# Tuning a minibinder against a HindI endonuclease subunit-like protein

The target is a bacterial protein containing a C-terminal domain like that of the type I restriction enzyme HindI endonuclease subunit. Its binding site is largely helical, mixing hydrophobic side chains with many acidic ones.

Target sequence: MVKQNPIRLEFYEKYKTIIAEYNAGKDIQAVQKAFDDLCDLMEDDLTPEQERSLREGLDEETLAIYDILKKPSLSAEEEKEVKKVAIETLARLKEEKLKIERWQESTQLKSQVKVMIKNSLYWLPTNAYINDELSNMSLLVYQHVYANYQGAGNSTYGSF

Starting minibinder, 63 residues: MSEFLKKMSPKEKIEFLTDLSQDLLSMLAEARSSGEYSKEELSEMIAQAKEVFREIVKEVKKN

The two are predicted to dock like this:
Amino acid sequence: MVKQNPIRLEFYEKYKTIIAEYNAGKDIQAVQKAFDDLCDLMEDDLTPEQERSLREGLDEETLAIYDILKKPSLSAEEEKEVKKVAIETLARLKEEKLKIERWQESTQLKSQVKVMIKNSLYWLPTNAYINDELSNMSLLVYQHVYANYQGAGNSTYGSF
Amino acid sequence: MSEFLKKMSPKEKIEFLTDLSQDLLSMLAEARSSGEYSKEELSEMIAQAKEVFREIVKEVKKN
């Protein structure tokens, strides 16, 4: 993905670092610095994907989860709630399951990942989502995780 | 703004500023992608957004 253009690779590395600081939200100075840095990156030529990541305030891997969960009818406040669910779901999966070696080869671990995803999605805005949608979205998130997170902290998006 | 800010915990202030910065970044990214503004106009908009955010951070820190 990032191996095709050295200028894109430099932007991608800076962007990941800034977004991590931004999402960590540890203090006011960190938020201000991250905002200033993201504004400075906006002066550069950006791909449509990079512009979308800046617009949503999400890194690439979290954006993939958000895309599965989002709906066109969401209010601005509901969109923020869905983004928080995407961030929390991925963070929890990474911490608790996706570092496990060969989790994809274990029926028990695969079931635990499915259950974690399903439980995490119950935090989606209740006025905007119904149970049938949650079941379908849980399956889509699981399929995405299965395809992109190979175990032992390896993923399409890098190691963790 | 000032009365609202005085009621916030430190964590709520950080969340408020994060949400505000996200709204500003989204507005700038949409303006950029629209094709309606020159590079110079976008640079001015970005500078204004940075100044606005800086002033609000000062206000949040004061309370």
């Amino acid at each position: 993905m990032v191996k095709q253009n050295p200028i894109r690779l430099e932007f991608y590395e800076k962007y990941k670092t800034i977004i991590a600081e931004y999402n960590a939200g540890k203090d006011i100075q960190a938020v201000q610095k991250a905002f200033d840095d993201l504004c400075d990156l906006m002066e550069d030529d950006l791909t449509p994907e990079q512009e979308r990541s800046l617009r949503e305030g999400l890194d690439e891997e979290t954006l993939a989860i958000y895309d599965i969960l989002k709906k066109p009818s969401l209010s601005a406040e509901e969109e923020k709630e869905v983004k928080k669910v995407a961030i929390e779901t991925l963070a929890r999966l990474k911490e608790e399951k996706l570092k496990i070696e060969r989790w994809q080869e274990s029926t028990q671990l695969k079931s635990q990942v499915k259950v974690m995803i399903k439980n995490s999605l119950y935090w989606l805005p209740t006025n905007a989502y119904i149970n049938d949608e949650l079941s379908n979205m849980s399956l889509l998130v699981y399929q995405h995780v299965y395809a992109n997170y190979q175990g032992a902290g390896n993923s399409t998006y890098g190691s963790f | 703004m000032s009365e609202f800010l005085k009621k916030m915990s430190p964590k709520e202030k950080i969340e408020f500023l994060t949400d505000l910065s996200q709204d500003l970044l989204s507005m700038l990214a949409e303006a950029r992608s629209s094709g309606e503004y020159s590079k110079e106009e976008l640079s001015e908009m970005i500078a204004q957004a940075k100044e606005v955010f800086r002033e609000i951070v000062k206000e949040v820190k004061k309370n």

Every structure and binding change here is a computational prediction rather than an observation. Each round mutates the best binder so far, called the reference.

## Round 1: p.Arg32Ala and p.Lys50Glu

Binder Arg32 hydrogen-bonds to the backbone of target Met42 and Asp44 and forms a salt bridge with Glu51. Binder Lys50 pairs with target Asp40. Does this version bind better than the reference?

Result: No, predicted binding declines sharply. No reliable pose emerges, plausibly because alanine removes a polar network while glutamate faces an acidic patch.

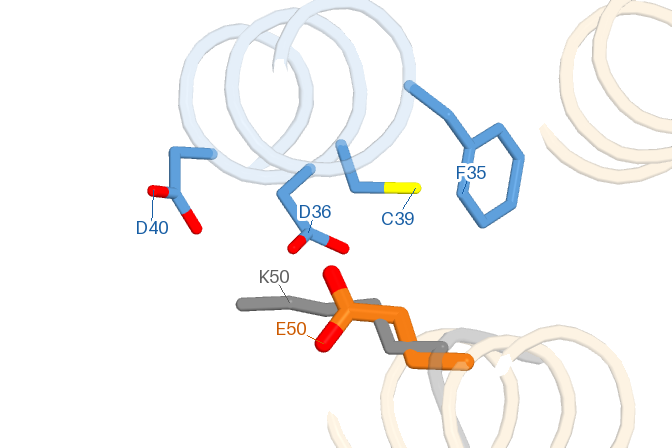
p.Lys50Glu overlaid on the earlier pose near target Asp36 and Asp40, with the old side chain gray, the new orange and target residues blue. In every panel, a dashed line is a polar contact in that particular model; the text follows the consensus of the predictions, so the two can differ.

## Round 2: p.Ser21Lys and p.Val57Ser

Binder Ser21 hydrogen-bonds to target Tyr22 and touches Phe35, while binder Val57 rests against target Gln32. Good idea or bad idea?

Result: Bad idea; modelled binding drops steeply. The binder cannot be placed with confidence, leaving either mutation a possible cause.

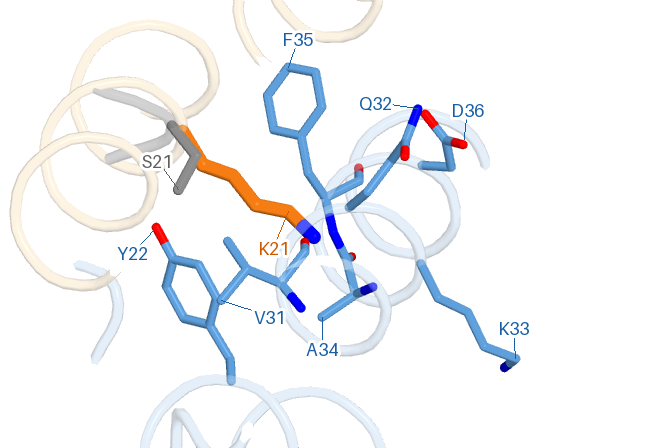
p.Ser21Lys overlaid on the earlier pose near target Tyr22, Val31 and Phe35.

## Round 3: p.Ala29Ile and p.Arg54Lys

Binder Ala29 lies against target Arg55, and binder Arg54 grazes target Gln32. Would these mutations be a gain or a loss?

Result: Neither one, by prediction, so the reference stays. Ile29 adds contacts with target Met42 and Leu54, but the pair shows no net benefit.

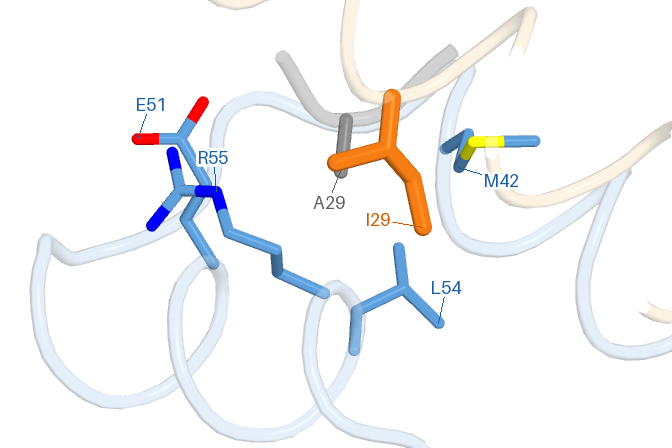
p.Ala29Ile with target Met42, Leu54 and Arg55.

## Round 4: p.Ser26Ala and p.Glu30Asp

On the binder's second helix, Ser26 brushes target Arg55 and Glu30 leans on it. Does this pair improve binding, or is it a liability?

Result: It improves predicted binding and joins the reference. Ala26 packs against target Arg55 and Asp30 forms a salt bridge with it, suggesting that the shorter acid positions its charge better.

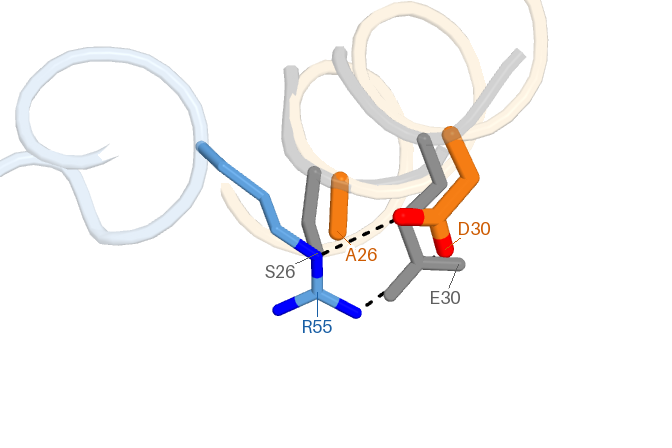
p.Glu30Asp and p.Ser26Ala with target Arg55.

## Round 5: p.Thr18Asn and p.Ala29Gly

Binder Thr18 skims target Tyr22 and Val31, and binder Ala29 contacts target Arg55. Is binding improved over the reference?

Result: No, computed binding declines. Asn18 settles against target Val31, but Gly29 scarcely reaches the target. Glycine may cost both packing and helix stability.

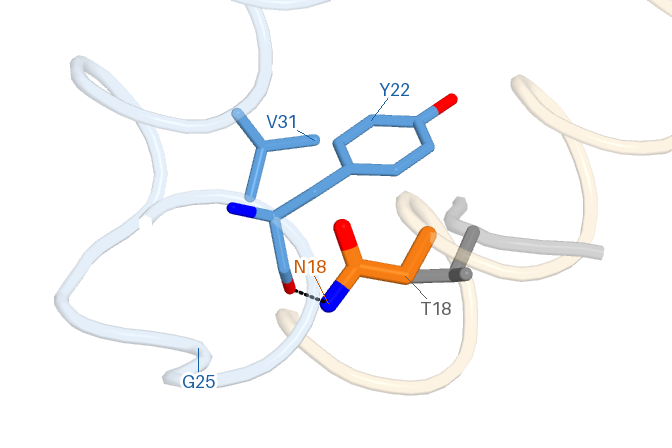
p.Thr18Asn with target Tyr22, Gly25 and Val31.

## Round 6: p.Asp19Ser and p.Leu28Tyr

Binder Asp19 touches target Lys80 and sits near the like-charged Glu77. Binder Leu28 rests on target Met42. Are these mutations a good idea?

Result: A bad idea; expected affinity falls a long way. There is no dependable pose to inspect, though tyrosine may be too bulky beside target Met42.

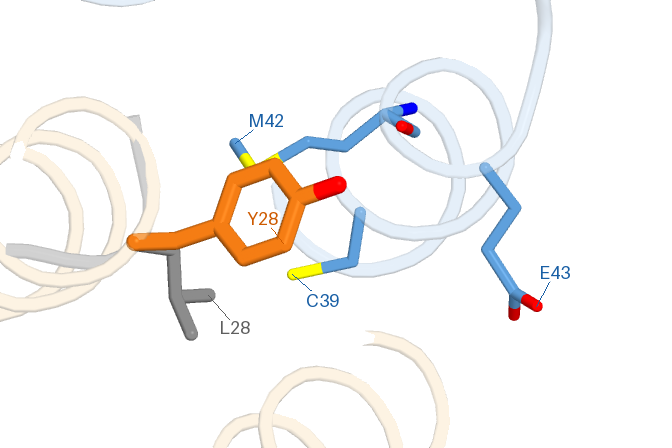
p.Leu28Tyr overlaid on the earlier pose near target Cys39, Met42 and Glu43.

## Round 7: p.Arg32Phe and p.Phe53Met

Binder Arg32 bonds to the target's backbone and Glu51. Phe53, on the binder's third helix, meets target Gln32 and Phe35. A gain or a loss?

Result: A predicted loss. Phe32 touches only target Met42, and Met53 only target Phe35. Phenylalanine cannot replace arginine's polar bonds, which probably contributes.

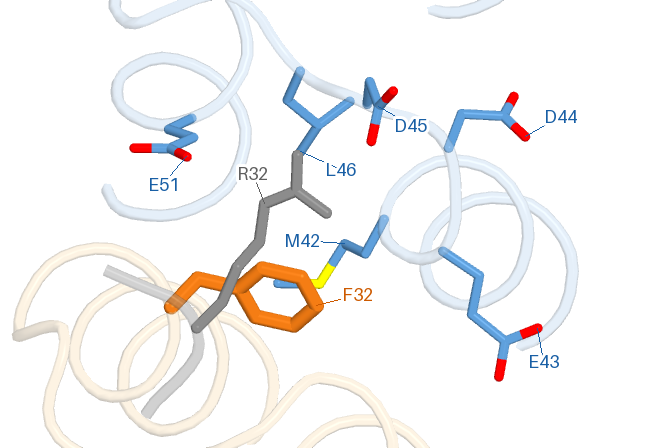
p.Arg32Phe with target Met42, Asp44 and Glu51.

## Round 8: p.Ser21Ile and p.Phe53Met

Binder Ser21 and Phe53 both touch target Phe35, and the serine hydrogen-bonds to target Tyr22. Is changing them an improvement or a liability?

Result: A liability in the model. Ile21 adds contact with target Val31, but binder positions 21 and 22 lose their hydrogen bonds to target Tyr22, and Met53 loses target Gln32. These losses may outweigh the added packing.

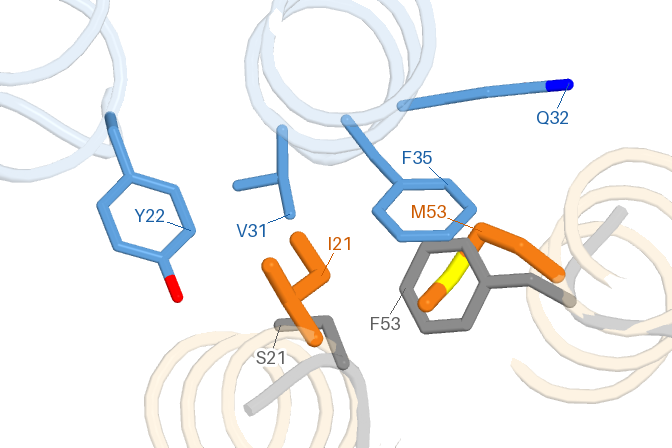
p.Ser21Ile and p.Phe53Met with target Tyr22, Val31, Gln32 and Phe35.

## Round 9: p.Ser21Trp and p.Leu25Tyr

Binder Ser21 and Leu25 sit against target Tyr22 and Phe35, with the leucine also reaching Leu38. Does this version outperform the reference?

Result: No, predicted binding is far weaker. No convincing pose appears, perhaps because two large rings a helical turn apart overcrowd the patch.

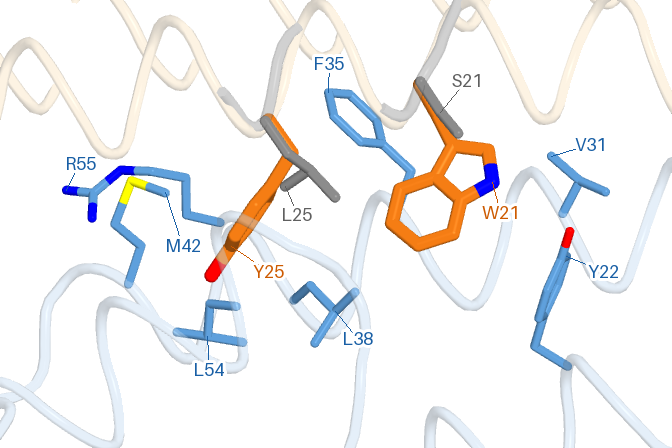
p.Leu25Tyr and p.Ser21Trp with target Tyr22, Phe35 and Leu38.

## Round 10: p.Ala29Val and p.Glu36Lys

Binder Ala29 touches target Arg55, while Glu36, in a binder loop, has no lasting target contact. Good idea or bad?

Result: Good idea; predicted affinity rises, and both mutations carry forward. Val29 nestles against target Met42, Leu54 and Arg55, and binder Ser33 gains a hydrogen bond to target Glu51. Valine may fit especially well, although isoleucine reaches the same residues without a net gain. Lys36 makes no steady contact, but its charge could suit the acidic target.

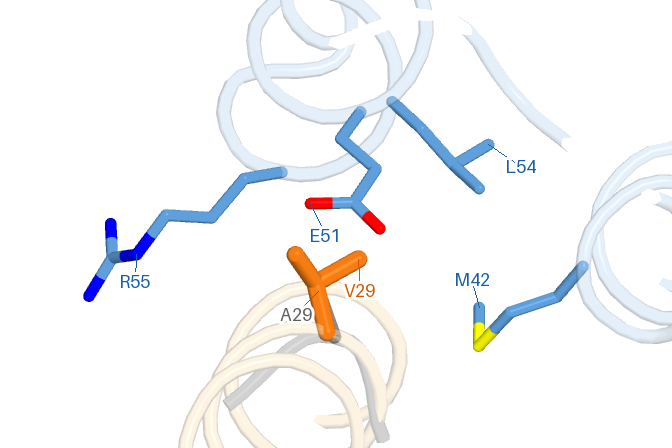
p.Ala29Val with target Met42, Leu54 and Arg55.

## Round 11: p.Ser21Lys and p.Ser33Arg

Binder Ser21 and Ser33 hydrogen-bond to target Tyr22 and Glu51, respectively. Would replacing them be a gain or a loss?

Result: A computed gain, giving a new reference. Lys21 lies along target Val31 and Phe35, presumably using its hydrocarbon stem, and Arg33 contacts target Glu51. Binder Thr18 now hydrogen-bonds to target Tyr22, and binder Gln22 to the backbone of target Leu54. Binder Asp19 takes over from Asp23 in pairing with target Lys80.

The same lysine appears in round 2, so that loss may reflect p.Val57Ser or the different surrounding sequence.

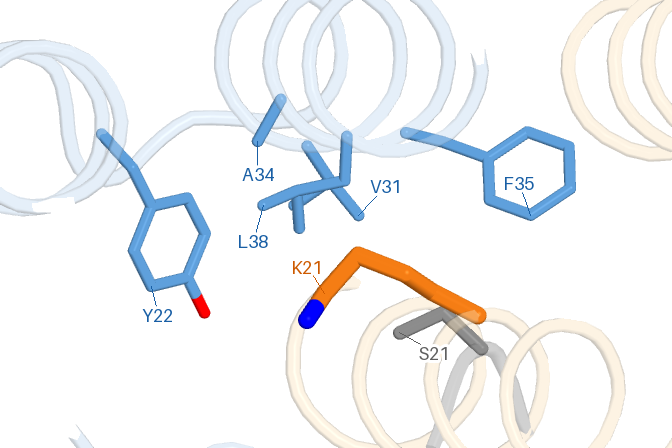
p.Ser21Lys with target Tyr22, Val31 and Phe35.

## Round 12: p.Ile14Trp and p.Thr18Ile

Binder Ile14 touches target Asp27, and binder Thr18 hydrogen-bonds to target Tyr22. Do these mutations help, or are they a liability?

Result: Neither; predicted binding is about level, and the reference stands. Trp14 spreads across target Tyr22, Lys26, Asp27, Ile28 and Val31 and bonds to the Lys26 backbone. Ile18 trades its hydrogen bond for packing, so gains and losses may cancel.

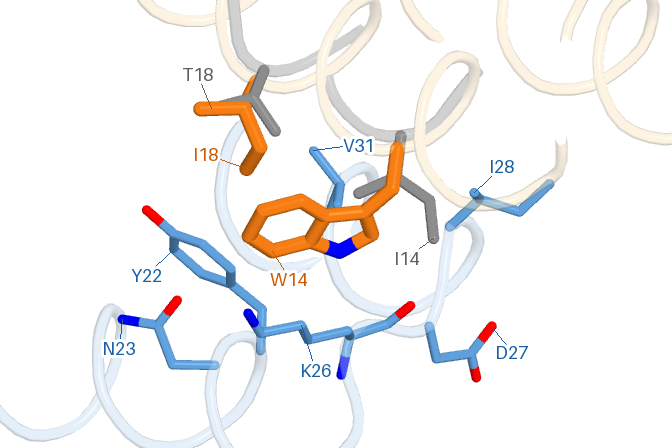
p.Ile14Trp and p.Thr18Ile with target Tyr22, Lys26, Asp27 and Val31.

## Round 13: p.Val29Leu and p.Phe53Trp

Binder Val29 sits among target Met42, Glu51, Leu54 and Arg55. Binder Phe53 covers target Val31, Gln32 and Phe35. Does this version bind better?

Result: No, modelled binding declines greatly. Leu29 loses target Glu51, while Trp53 keeps the same partners. Nearby, binder Ala49 and Lys50 lose contact with target Phe35 and Asp36, respectively. Extra bulk may disturb the fit, but these modest changes do not fully explain the drop.

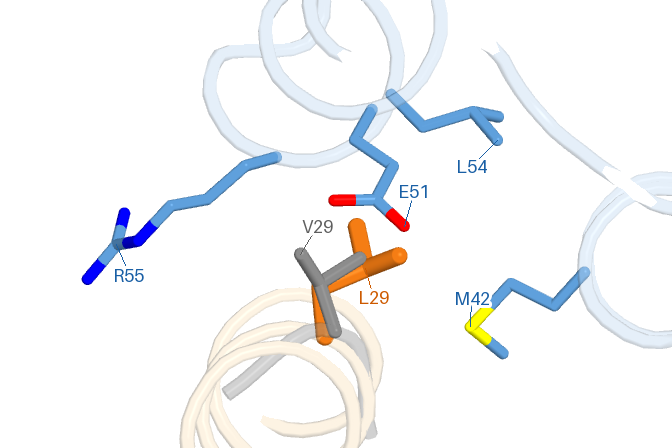
p.Val29Leu with target Met42, Glu51, Leu54 and Arg55.

## Round 14: p.Gln22Leu and p.Arg32Ile

Binder Gln22 hydrogen-bonds to the backbone of target Leu54 and Arg55, as binder Arg32 does to target Met42 and Asp44. Good idea or bad for binding?

Result: Bad idea; predicted binding plunges. No trustworthy pose is found, plausibly because neither hydrophobic side chain can supply those bonds.

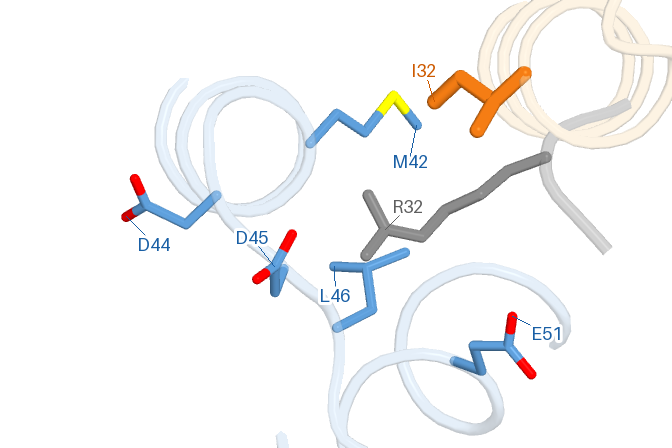
p.Arg32Ile with target Met42, Asp44 and Glu51.

## Round 15: p.Asp30Glu and p.Arg32Phe

Binder Asp30 and Arg32 form salt bridges with target Arg55 and Glu51, respectively. Is this pair a gain or a loss?

Result: A large predicted loss. Glu30 only grazes target Arg55, and Phe32 contacts just target Met42. Losing both salt bridges and arginine's backbone bonds is the likely reason.

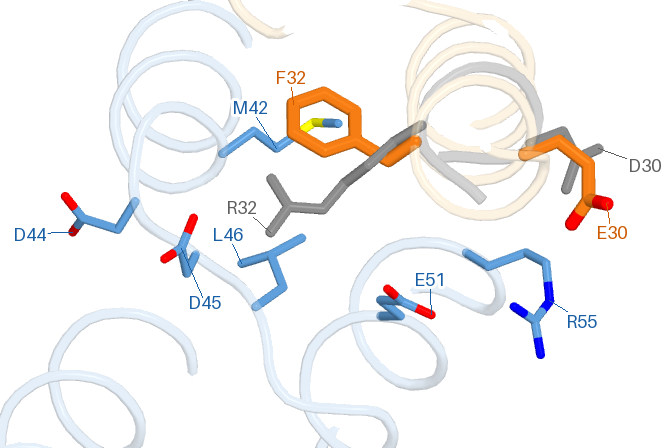
p.Arg32Phe and p.Asp30Glu with target Met42, Glu51 and Arg55.

## Round 16: p.Lys21Tyr and p.Val29Trp

Binder Lys21 rests on target Val31 and Phe35, and binder Val29 on the patch around target Leu54. Do aromatic replacements improve binding or hinder it?

Result: They are a serious liability in the model. Both rings touch more target residues, but binder Gln22 loses its backbone bonds and binder Asp19 its salt bridge. The bulk may push these polar partners apart.

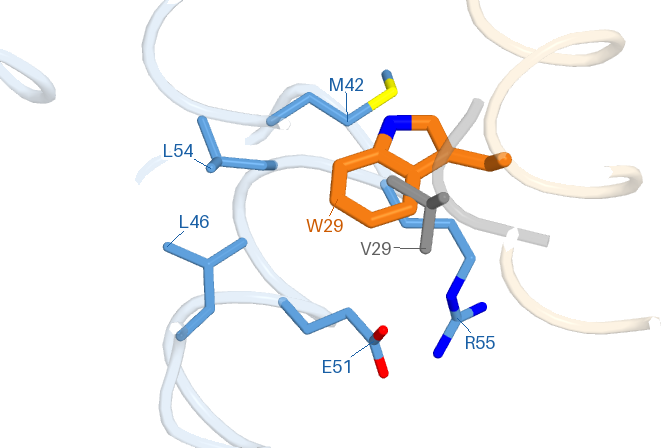
p.Val29Trp with target Met42, Leu46, Leu54 and Arg55.

## Round 17: p.Leu24Asn and p.Arg32Ala

Binder Leu24 meets target Phe35, while binder Arg32 holds the target's backbone and Glu51. Is binding better than the reference's?

Result: No, it is predicted to be much worse, with no reliable placement. Asparagine probably suits the aromatic surface poorly, and alanine cannot make arginine's bonds.

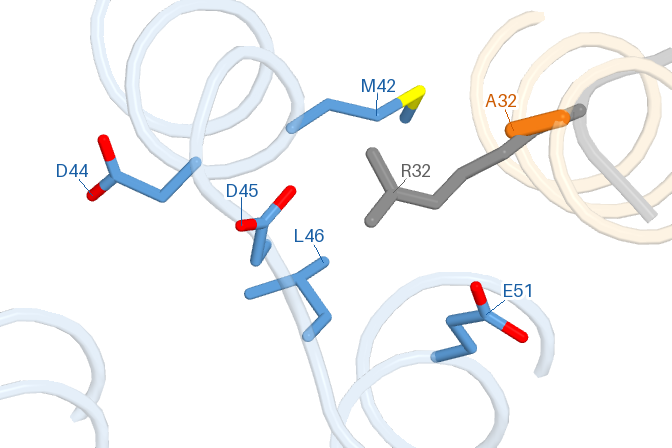
p.Arg32Ala overlaid on the earlier pose near target Met42, Asp44 and Glu51.

## Round 18: p.Lys13Pro and p.Leu25Lys

Binder Lys13 brushes target Ile28, and binder Leu25 packs against target Phe35 and Leu38. Good idea or bad idea?

Result: Bad idea; computed binding drops heavily, and the pose is uncertain. Proline may disrupt the helix, while lysine may bury a charge among hydrophobic residues.

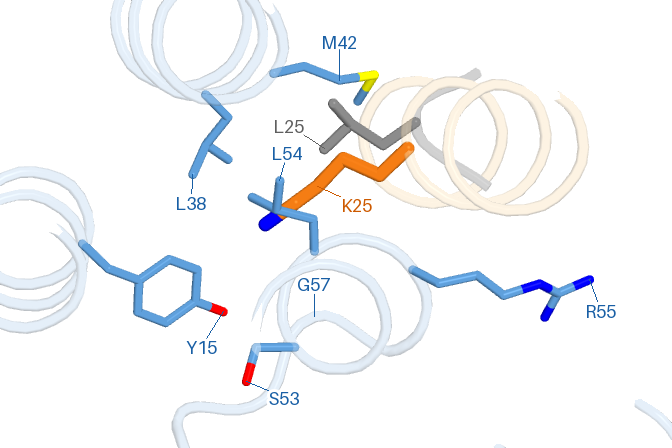
p.Leu25Lys overlaid on the earlier pose near target Leu38, Met42 and Leu54.

## What this target wants from a binder

The best design comes from round 11 and is predicted to bind far better than the start. It carries p.Ser21Lys, p.Ser26Ala, p.Ala29Val, p.Glu30Asp, p.Ser33Arg and p.Glu36Lys.

Final sequence: MSEFLKKMSPKEKIEFLTDLKQDLLAMLVDARRSGKYSKEELSEMIAQAKEVFREIVKEVKKN

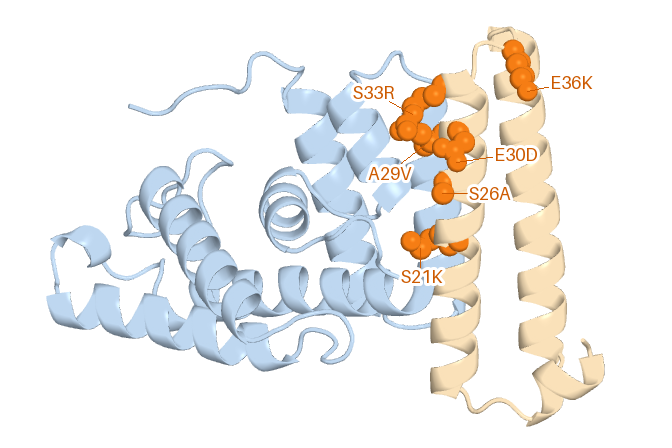
The final complex, with the target pale blue, the binder pale orange and side chains that differ from the start as orange spheres.

Because mutations come in pairs, individual preferences are inferences. The predictions favor a hydrophobic core, with binder Leu24, Leu25 and Phe53 around target Phe35, and binder Leu28 and Ile46 against target Met42. Beside that core, they favor a compact valine at binder position 29 and accommodate a flexible lysine at 21.

They also favor well-placed polar groups: binder Arg32 and Gln22 bonding to the target's backbone, Asp30 pairing with target Arg55 alongside a small Ala26, and binder Lys50 facing target Asp40. Every variant that replaces Arg32 fares worse.

The predictions argue against bulky aromatics at binder positions 21, 25, 28 and 29, polar replacements for the core leucines, and extra packing that costs existing hydrogen bonds or salt bridges.